# A nanobody on the helical face of a PAS domain

A methionine sits on a helix of this target, a PAS domain-containing protein from the Patescibacteria group. Its flexible, greasy side chain lies near a valine and a tyrosine, forming a hydrophobic patch with polar residues around it.

Target sequence: MAEDTHHEHLIKELTQLLEPVLTGSPQAVYLYLDDTHKACNQKFADLIGYTSPEEWVANENPIDDVDEEDQERTVKAYMNASTNLKASEEKINLVKKDGEKISVEVIFVPLSYRNEIFVLHFIERR

Starting nanobody: QVQLQESGGGLVQPGGSLRLSCAASGTTIENGHLGWYRQAPGKERELVASIFAHDLTYYAESVEGRFTISRDNVKNTLYLQMNSLKPEDTAMYYCRDHSRGSWGQGTQVTVSS

Predicted complex (target, then binder):
């Protein structure tokens, strides 16, 4: 209960601090703490066929945005980033809201903020 | 209100096995991101294992091959099967619901000859 409110404050604060990256990046970008505390720029929402960042954030199962064949590899990259603070790059397929598969390169970048580890994702269509 | 209650800890000899349980209420664990963490005296809490949607799993290097995370959606319970236990596995073990950031109270595992 209190931890959920804490995570809500953290994602809001970090999103504000990272606004120059989210709005200024030529790439699709999303920031992830957990399935219910995340953020993205409009370029990411557009990339996967959502109307807005808010619509994507409301989806509490974001792993389903990754092609089933690539889900295990994606989870391992995220966990290695979030637990071992290791940045990495993966070439995976995403699944848009309408079911279309797209090939992307994702860079996983861990960052520490107020004793929590967030993973920033930079995504470029291939 | 999410509540997580761990059980199954205890004293065991090196090489032994234990199965930890984490009963959840106020949330469903089906397809959720959940994990087991541990904290030894004087050390920071560290990840042991996680389970994600579609039962995708991740294990810390120190336990891979010895521990198995699983869940029972009917009982709404997360498990950690711990085999080939070592003294370095001695710790308080915690269940966490990552989607909500909730923690259980913990169960003690002590591996001692």
């Amino acid at each position: 209960m209190a931890e959920d409110t804490h995570h809500e404050h953290l994602i809001k604060e970090l999103t504000q601090l990272l606004e120059p990256v989210l709005t200024g990046s030529p790439q699709a970008v999303y920031l992830y703490l957990d399935d219910t505390h995340k953020a993205c720029n409009q370029k990411f929402a557009d990339l996967i066929g959502y109307t807005s960042p808010e619509e994507w954030v409301a989806n509490e199962n974001p792993i389903d945005d990754v092609d089933e064949e690539d889900q295990e590899r994606t989870v391992k990259a995220y966990m290695n980033a979030s637990t071992n603070l290791k940045a990495s790059e993966e070439k995976i397929n995403l699944v848009k809201k309408d079911g279309e598969k797209i090939s992307v390169e994702v860079i996983f970048v861990p960052l520490s903020y107020r004793n929590e580890i967030f993973v920033l994702h930079f995504i470029e269509r291939r | 209100q999410v509540q997580l209650q761990e059980s199954g800890g205890g004293l065991v000899q090196p090489g032994g096995s234990l199965r930890l349980s984490c009963a959840a209420s106020g949330t469903t664990i089906e397809n959720g991101h959940l994990g087991w963490y541990r904290q030894a005296p004087g050390k920071e809490r560290e990840l042991v294992a996680s389970i994600f949607a579609h039962d995708l799993t991740y294990y810390a290097e120190s336990v891979e091959g010895r521990f198995t995370i699983s869940r029972d959606n009917v009982k709404n319970t997360l498990y950690l099967q711990m085999n080939s236990l070592k003294p370095e596995d001695t710790a308080m073990y915690y269940c966490r619901d990552h989607s909500r950031g909730s923690w259980g109270q913990g169960t003690q595992v002590t591996v001692s000859s």

Numbering runs sequentially along each chain, with no antibody scheme. Every structure and outcome here comes from a prediction model, with nothing measured in the lab.

That methionine is the target's M79, and the binder's F52 and Y58, both in CDR2, rest against it. Each trial makes substitutions in the binder and is compared with the template, the best design so far.

## CDR2 along the helix

The first trial, Y58R, ranks far worse. The tyrosine lies against the target's K76 and M79, and with arginine the model cannot place the binder reliably. Trading a flat ring for a positive charge beside a lysine is a plausible cause.

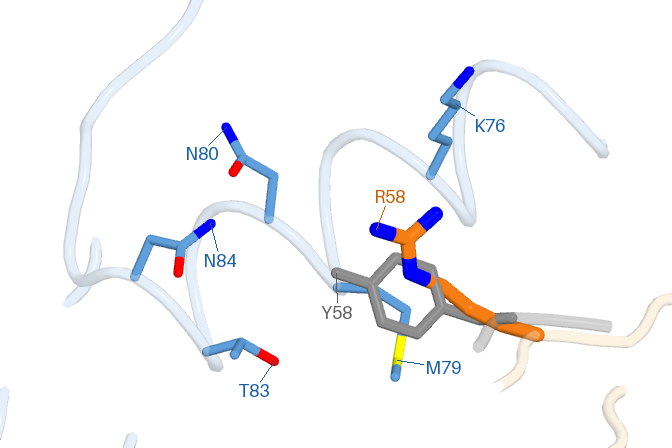
Y58R near the target's K76, M79 and N80, with the old side chain gray, the new one orange and target residues blue. Throughout, dashed lines are the polar contacts of just the one model drawn; only those that persist from model to model count as bonds in the text.

L56K, also in CDR2, comes out behind in the prediction. Leucine leans on the target's Q71 and E72, while lysine hydrogen bonds to Q71. The binder shifts, and despite some new contacts, F52 leaves M79 and H54 loses its hydrogen bond to the target's D64. These losses probably outweigh the gains.

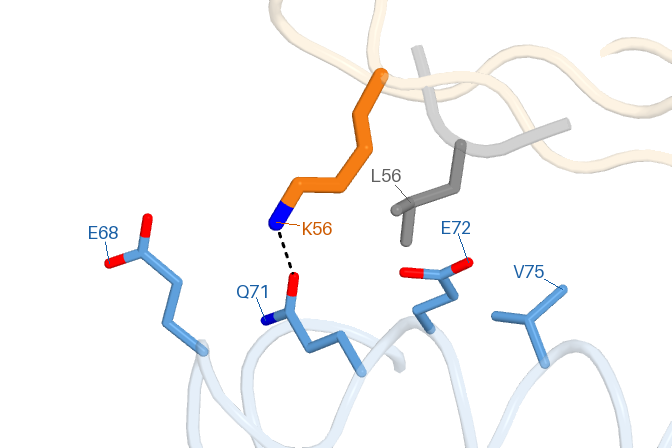
L56K beside the target's Q71, E72 and V75.

## Around the hydrophobic patch

H98R, in CDR3, is predicted to be helpful and enters the template. Histidine only grazes the target's D34, whereas the longer arginine hydrogen bonds to the target's Y78. Its extra reach seems to bring this position into the interface.

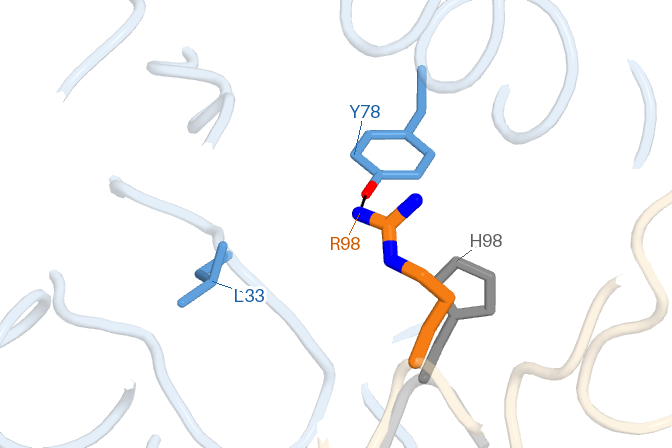
H98R with the target's L33 and Y78.

Together, N31Y, F52R and S99I are predicted to be very damaging, and no dependable complex emerges. N31 in CDR1 and S99 in CDR3 have only faint contacts in the template, but F52 covers the target's V75, Y78 and M79. A charge on that patch is the natural suspect, though this trial cannot separate the three.

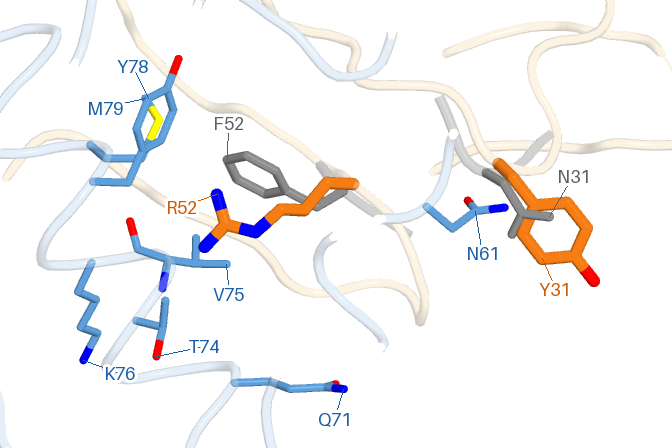
F52R and N31Y, laid onto the earlier pose, near the target's N61, V75, Y78 and M79.

## The flanks of the site

G101R, in CDR3, is predicted to be harmless but no improvement, so the template stays. Glycine skims the target's E3 and H7. Arginine rests against E3 and H6, and both it and the binder's S102 make backbone hydrogen bonds to E3, while R100 leaves the target's D4. More contact does not automatically mean a better prediction.

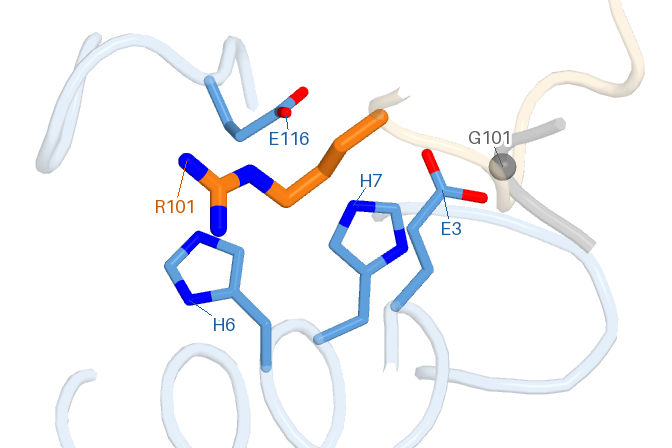
G101R near the target's E3, H6 and H7, with the old binder laid onto the new pose.

With Y58N, the binder is far less likely to bind, by the model. In this template the tyrosine lies against K76 and M79 and also hydrogen bonds to the target's N80. Asparagine yields no trustworthy placement, presumably because it lacks the ring's surface and reach.

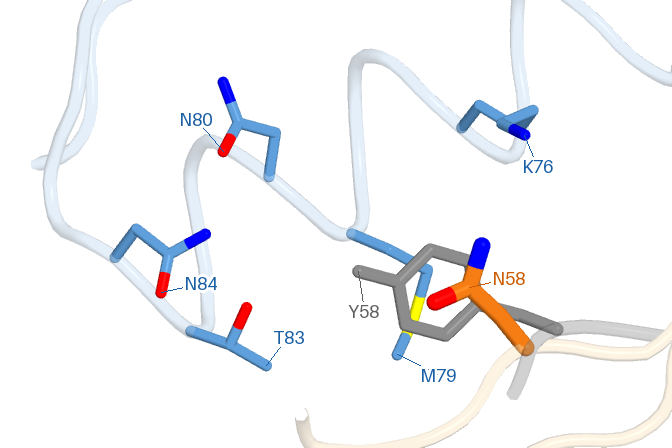
Y58N near the target's K76, M79 and N80.

The CDR2 pair H54K and L56N ranks far worse, again without a settled pose. It replaces both the histidine that bonds to D64 and the leucine that leans on Q71 and E72. Lysine could in principle pair with an aspartate, but whether it or the asparagine is at fault remains open.

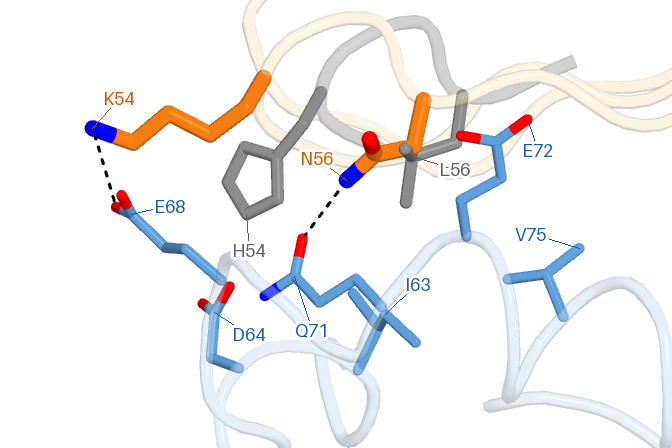
H54K and L56N near the target's D64, Q71 and E72.

G101Y comes out ahead in the prediction and is carried forward. Where glycine offers almost nothing, the ring settles against E3 and H6. The binder's R98 gains a hydrogen bond to the backbone of the target's L33, and S102 gains one to E3, while L47 leaves M79 and R100 leaves D4. Arginine meets the same two target residues without benefit, so a rigid ring may simply fit better.

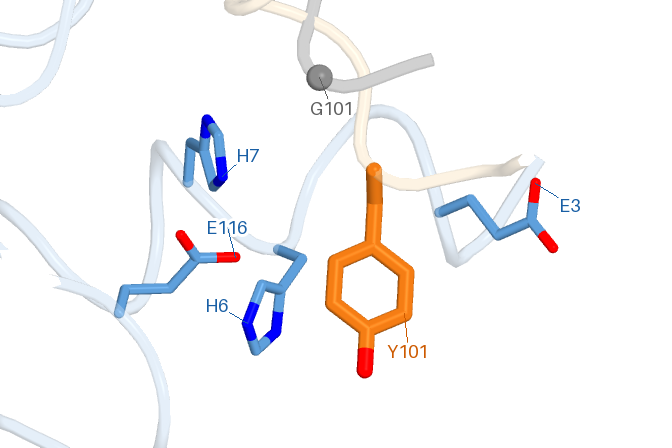
G101Y beside the target's E3, H6 and H7.

## CDR2 and its neighbors

L56F with Y58H is predicted to be harmful. Phenylalanine keeps leucine's contacts with the target's Q71, E72 and V75. Histidine holds on to M79 but gives up K76 and the hydrogen bond to N80, which points to position 58 without isolating it.

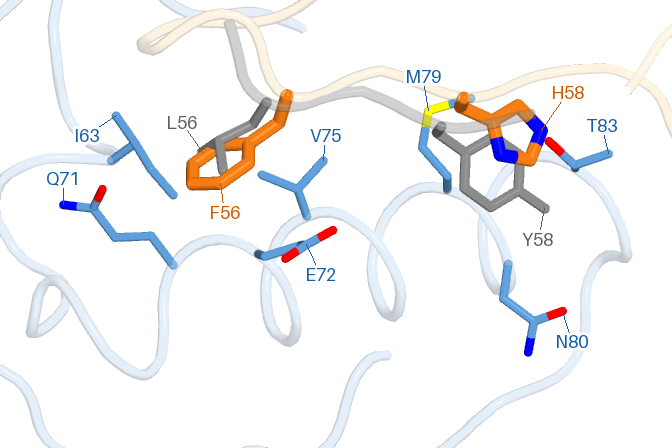
L56F and Y58H along the target's Q71, E72, V75, M79 and N80.

The combination of H33N, A53R and S99I is predicted to be advantageous, and all three join the template. In CDR2, alanine hardly reaches the target's N61 and I63. Arginine lies along both, hydrogen bonds to N61 and forms a salt bridge with D64. In CDR1, position 33 trades faint contact with Y78 and M79 for a hydrogen bond to the target's D35, while position 99 withdraws from D34.

The binder also shifts: Y58 gains a hydrogen bond to the target's N84, and F52 leaves Y78, among other changes. The new charge pair is an appealing explanation, but the credit belongs to the group.

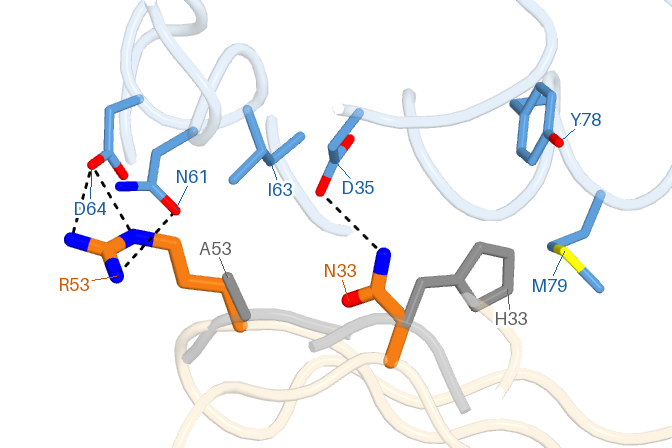
A53R and H33N with the target's D35, N61, I63, D64, Y78 and M79.

S50I, R53Y and Y101V together come out far behind in the prediction. Isoleucine, in CDR2, presses on M79 where serine only brushes it. Tyrosine at 53 keeps contact with N61 but loses I63 and the D64 salt bridge. Y101, which by now rests on H7 and hydrogen bonds to D34, gives way to a valine touching only E3. Losses at two sites probably contribute.

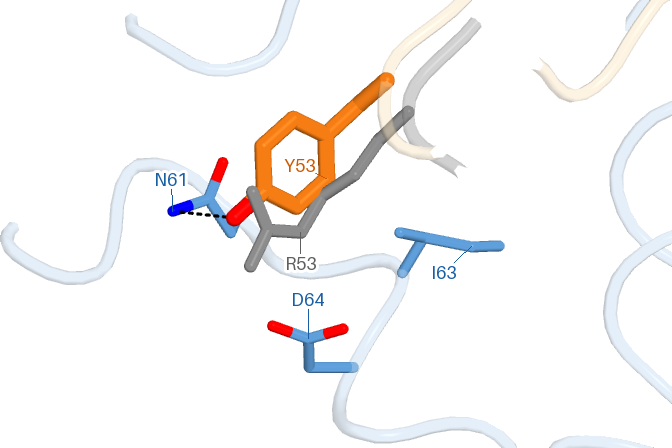
R53Y beside the target's N61, I63 and D64.

S50T with F52W ranks better, and the template takes both. Threonine, like serine, stays at the fringe of M79. Tryptophan keeps V75 and M79 and adds Y78, suggesting that the larger ring covers the patch more fully, although it is not tested alone. Elsewhere, Y101 settles against D34 and N33 loses its bond to D35.

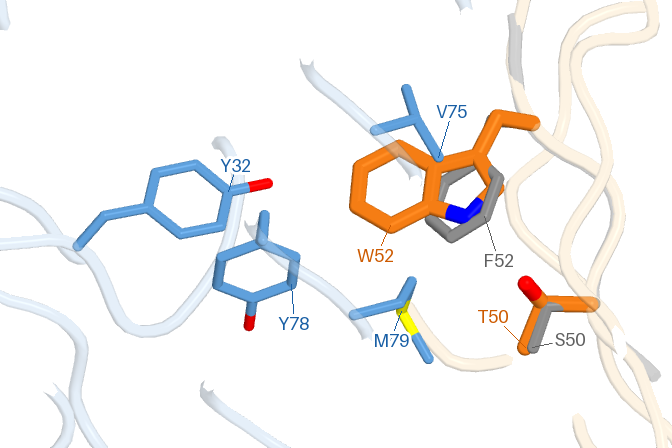
F52W and S50T near the target's V75, Y78 and M79.

L56E is predicted to be severely damaging, leaving the model unsure where the binder sits. Leucine lies against Q71, E72 and V75. Glutamate would put a negative charge beside both another glutamate and a hydrophobic valine, a likely mismatch.

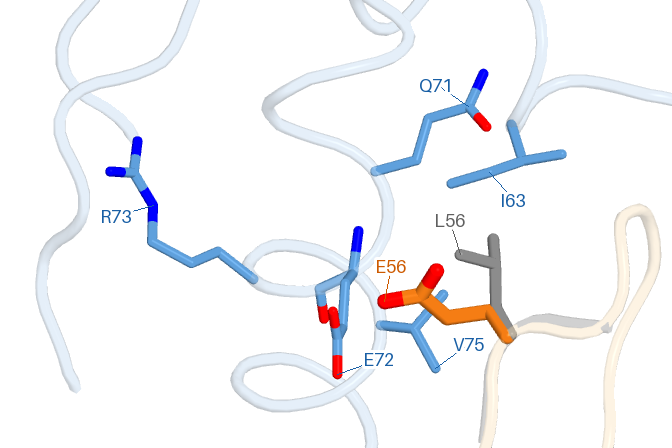
L56E, laid onto the earlier pose, near the target's Q71, E72 and V75.

R53N with Y58A makes the design much less likely to bind, by the model. Asparagine hydrogen bonds to N61 but has no charge to offer D64. Alanine touches V75, K76 and M79, yet cannot make tyrosine's bonds to N80 and N84. The binder shifts, and both W52 and R98 come off M79, so the cost appears to spread beyond the substituted positions.

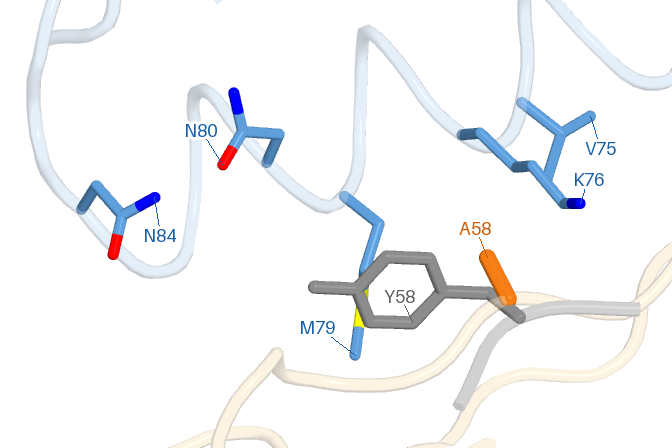
Y58A with the target's V75, K76, M79, N80 and N84.

## CDR3 at the H7 and D34 edge

Y101F ranks worse. Tyrosine rests against H7 and D34 and hydrogen bonds to D34, while phenylalanine merely grazes E3. A new salt bridge from the binder's R96 to E3 does not make up the difference. Since only the hydroxyl is removed, it probably holds the ring in place.

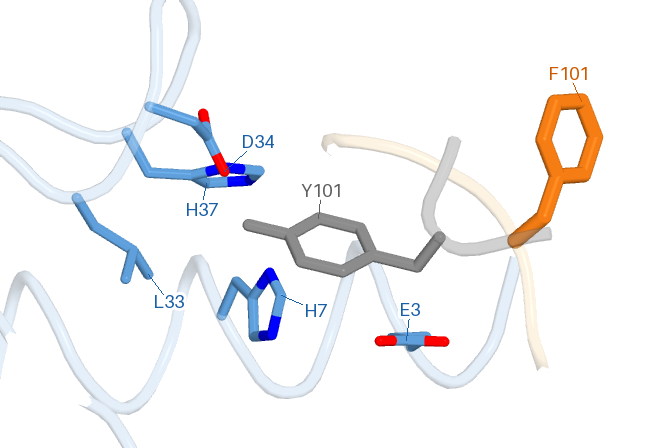
Y101F near the target's E3, H7 and D34.

Y101G, a return to the starting residue, is predicted to be harmful. The H7 and D34 contacts vanish, and the binder's framework residue L47 leaves the target's T83. R96 again pairs with E3, apparently a poor replacement for the tyrosine.

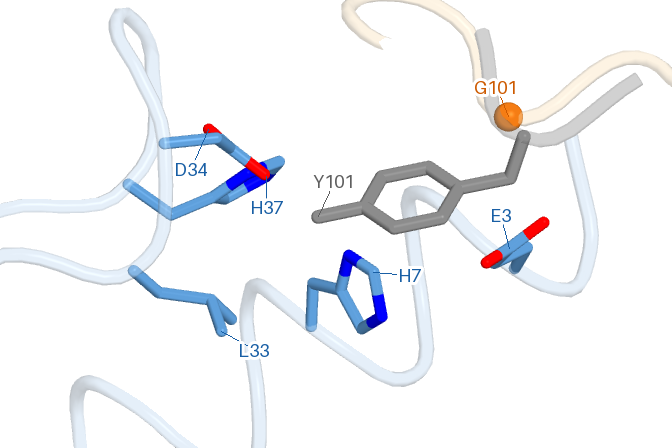
Y101G near the target's E3, H7 and D34.

## Back toward M79

T50I with Y101F comes out far behind in the prediction. Isoleucine moves into full contact with M79, and phenylalanine meets the target's E3, D4, H7 and H37 but loses D34. The binder shifts, pulling L47 off T83, W52 off Y78 and L56 off V75. Y101F alone costs less, so isoleucine seems to add harm, perhaps by crowding the space beside M79.

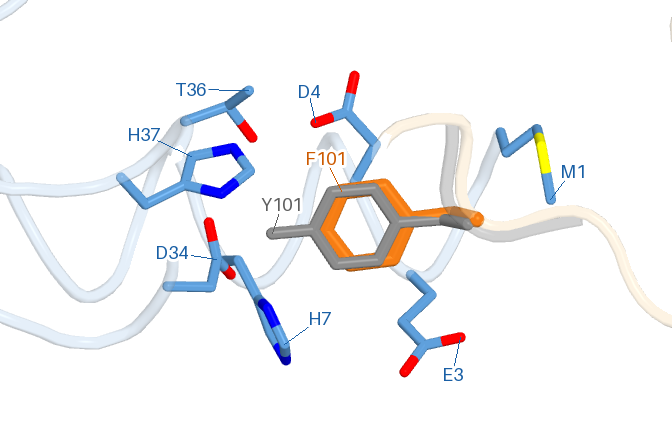
Y101F near the target's E3, D4, H7 and H37, with the old binder laid onto the new pose.

W52F with Y58E ranks far worse and gives no credible complex. Tryptophan's cover of V75, Y78 and M79 is replaced along with tyrosine's hold on K76, M79, N80 and N84. Earlier templates dock with F52, so glutamate is the likelier cause, even with a lysine nearby on the target.

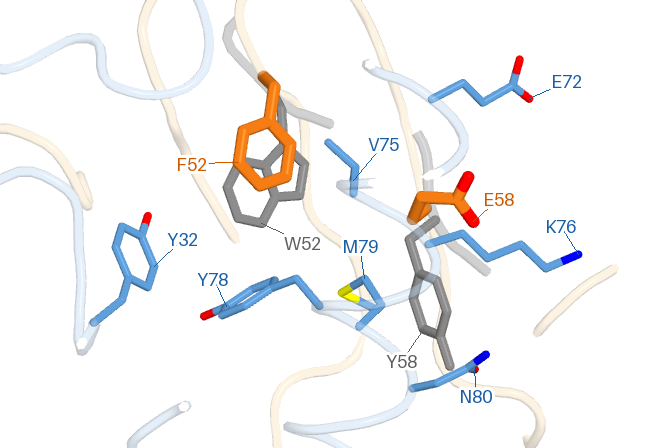
Y58E and W52F near the target's V75, K76, Y78, M79 and N80.

## What this target wants

The best design carries H33N, S50T, F52W, A53R, H98R, S99I and G101Y. It ranks far better than the start, and its predicted interface is confident.

Final nanobody: QVQLQESGGGLVQPGGSLRLSCAASGTTIENGNLGWYRQAPGKERELVATIWRHDLTYYAESVEGRFTISRDNVKNTLYLQMNSLKPEDTAMYYCRDRIRYSWGQGTQVTVSS

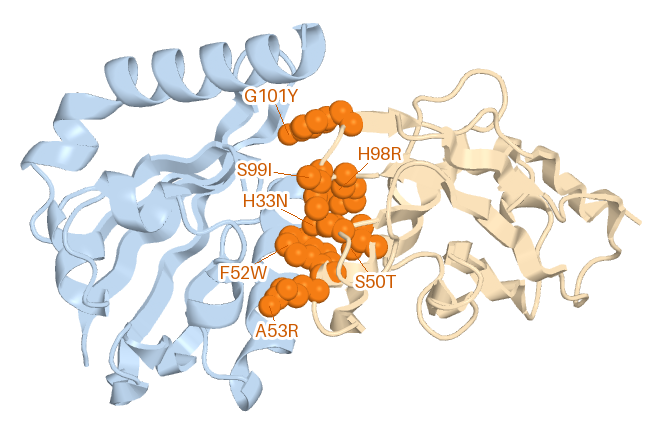
The whole final complex, with the target pale blue, the binder pale orange and side chains that differ from the start as orange spheres.

The predictions favor aromatic cover for the target's M79. The binder's W52 spans V75, Y78 and M79, while Y58 lies over K76 and M79 and hydrogen bonds to N80 and N84. Every variant that replaces Y58 ranks worse. Leucine suits position 56, against Q71, E72 and V75, and arginine suits 98, where it ends up against M79. L47 adds a framework contact with T83.

At the edges, the predictions favor well-placed polar groups. R53 and H54 both engage the target's D64, though neither is tested alone. Position 101 does best with tyrosine, whose ring meets H7 and whose hydroxyl can bond to D34.

The predictions argue against charged residues at 56 and 58, against stripping the hydroxyl from 101 and, less directly, against arginine at 52 or anything as bulky as isoleucine at 50. Charge appears most useful at the rim of this site, with uncharged rings over its hydrophobic center.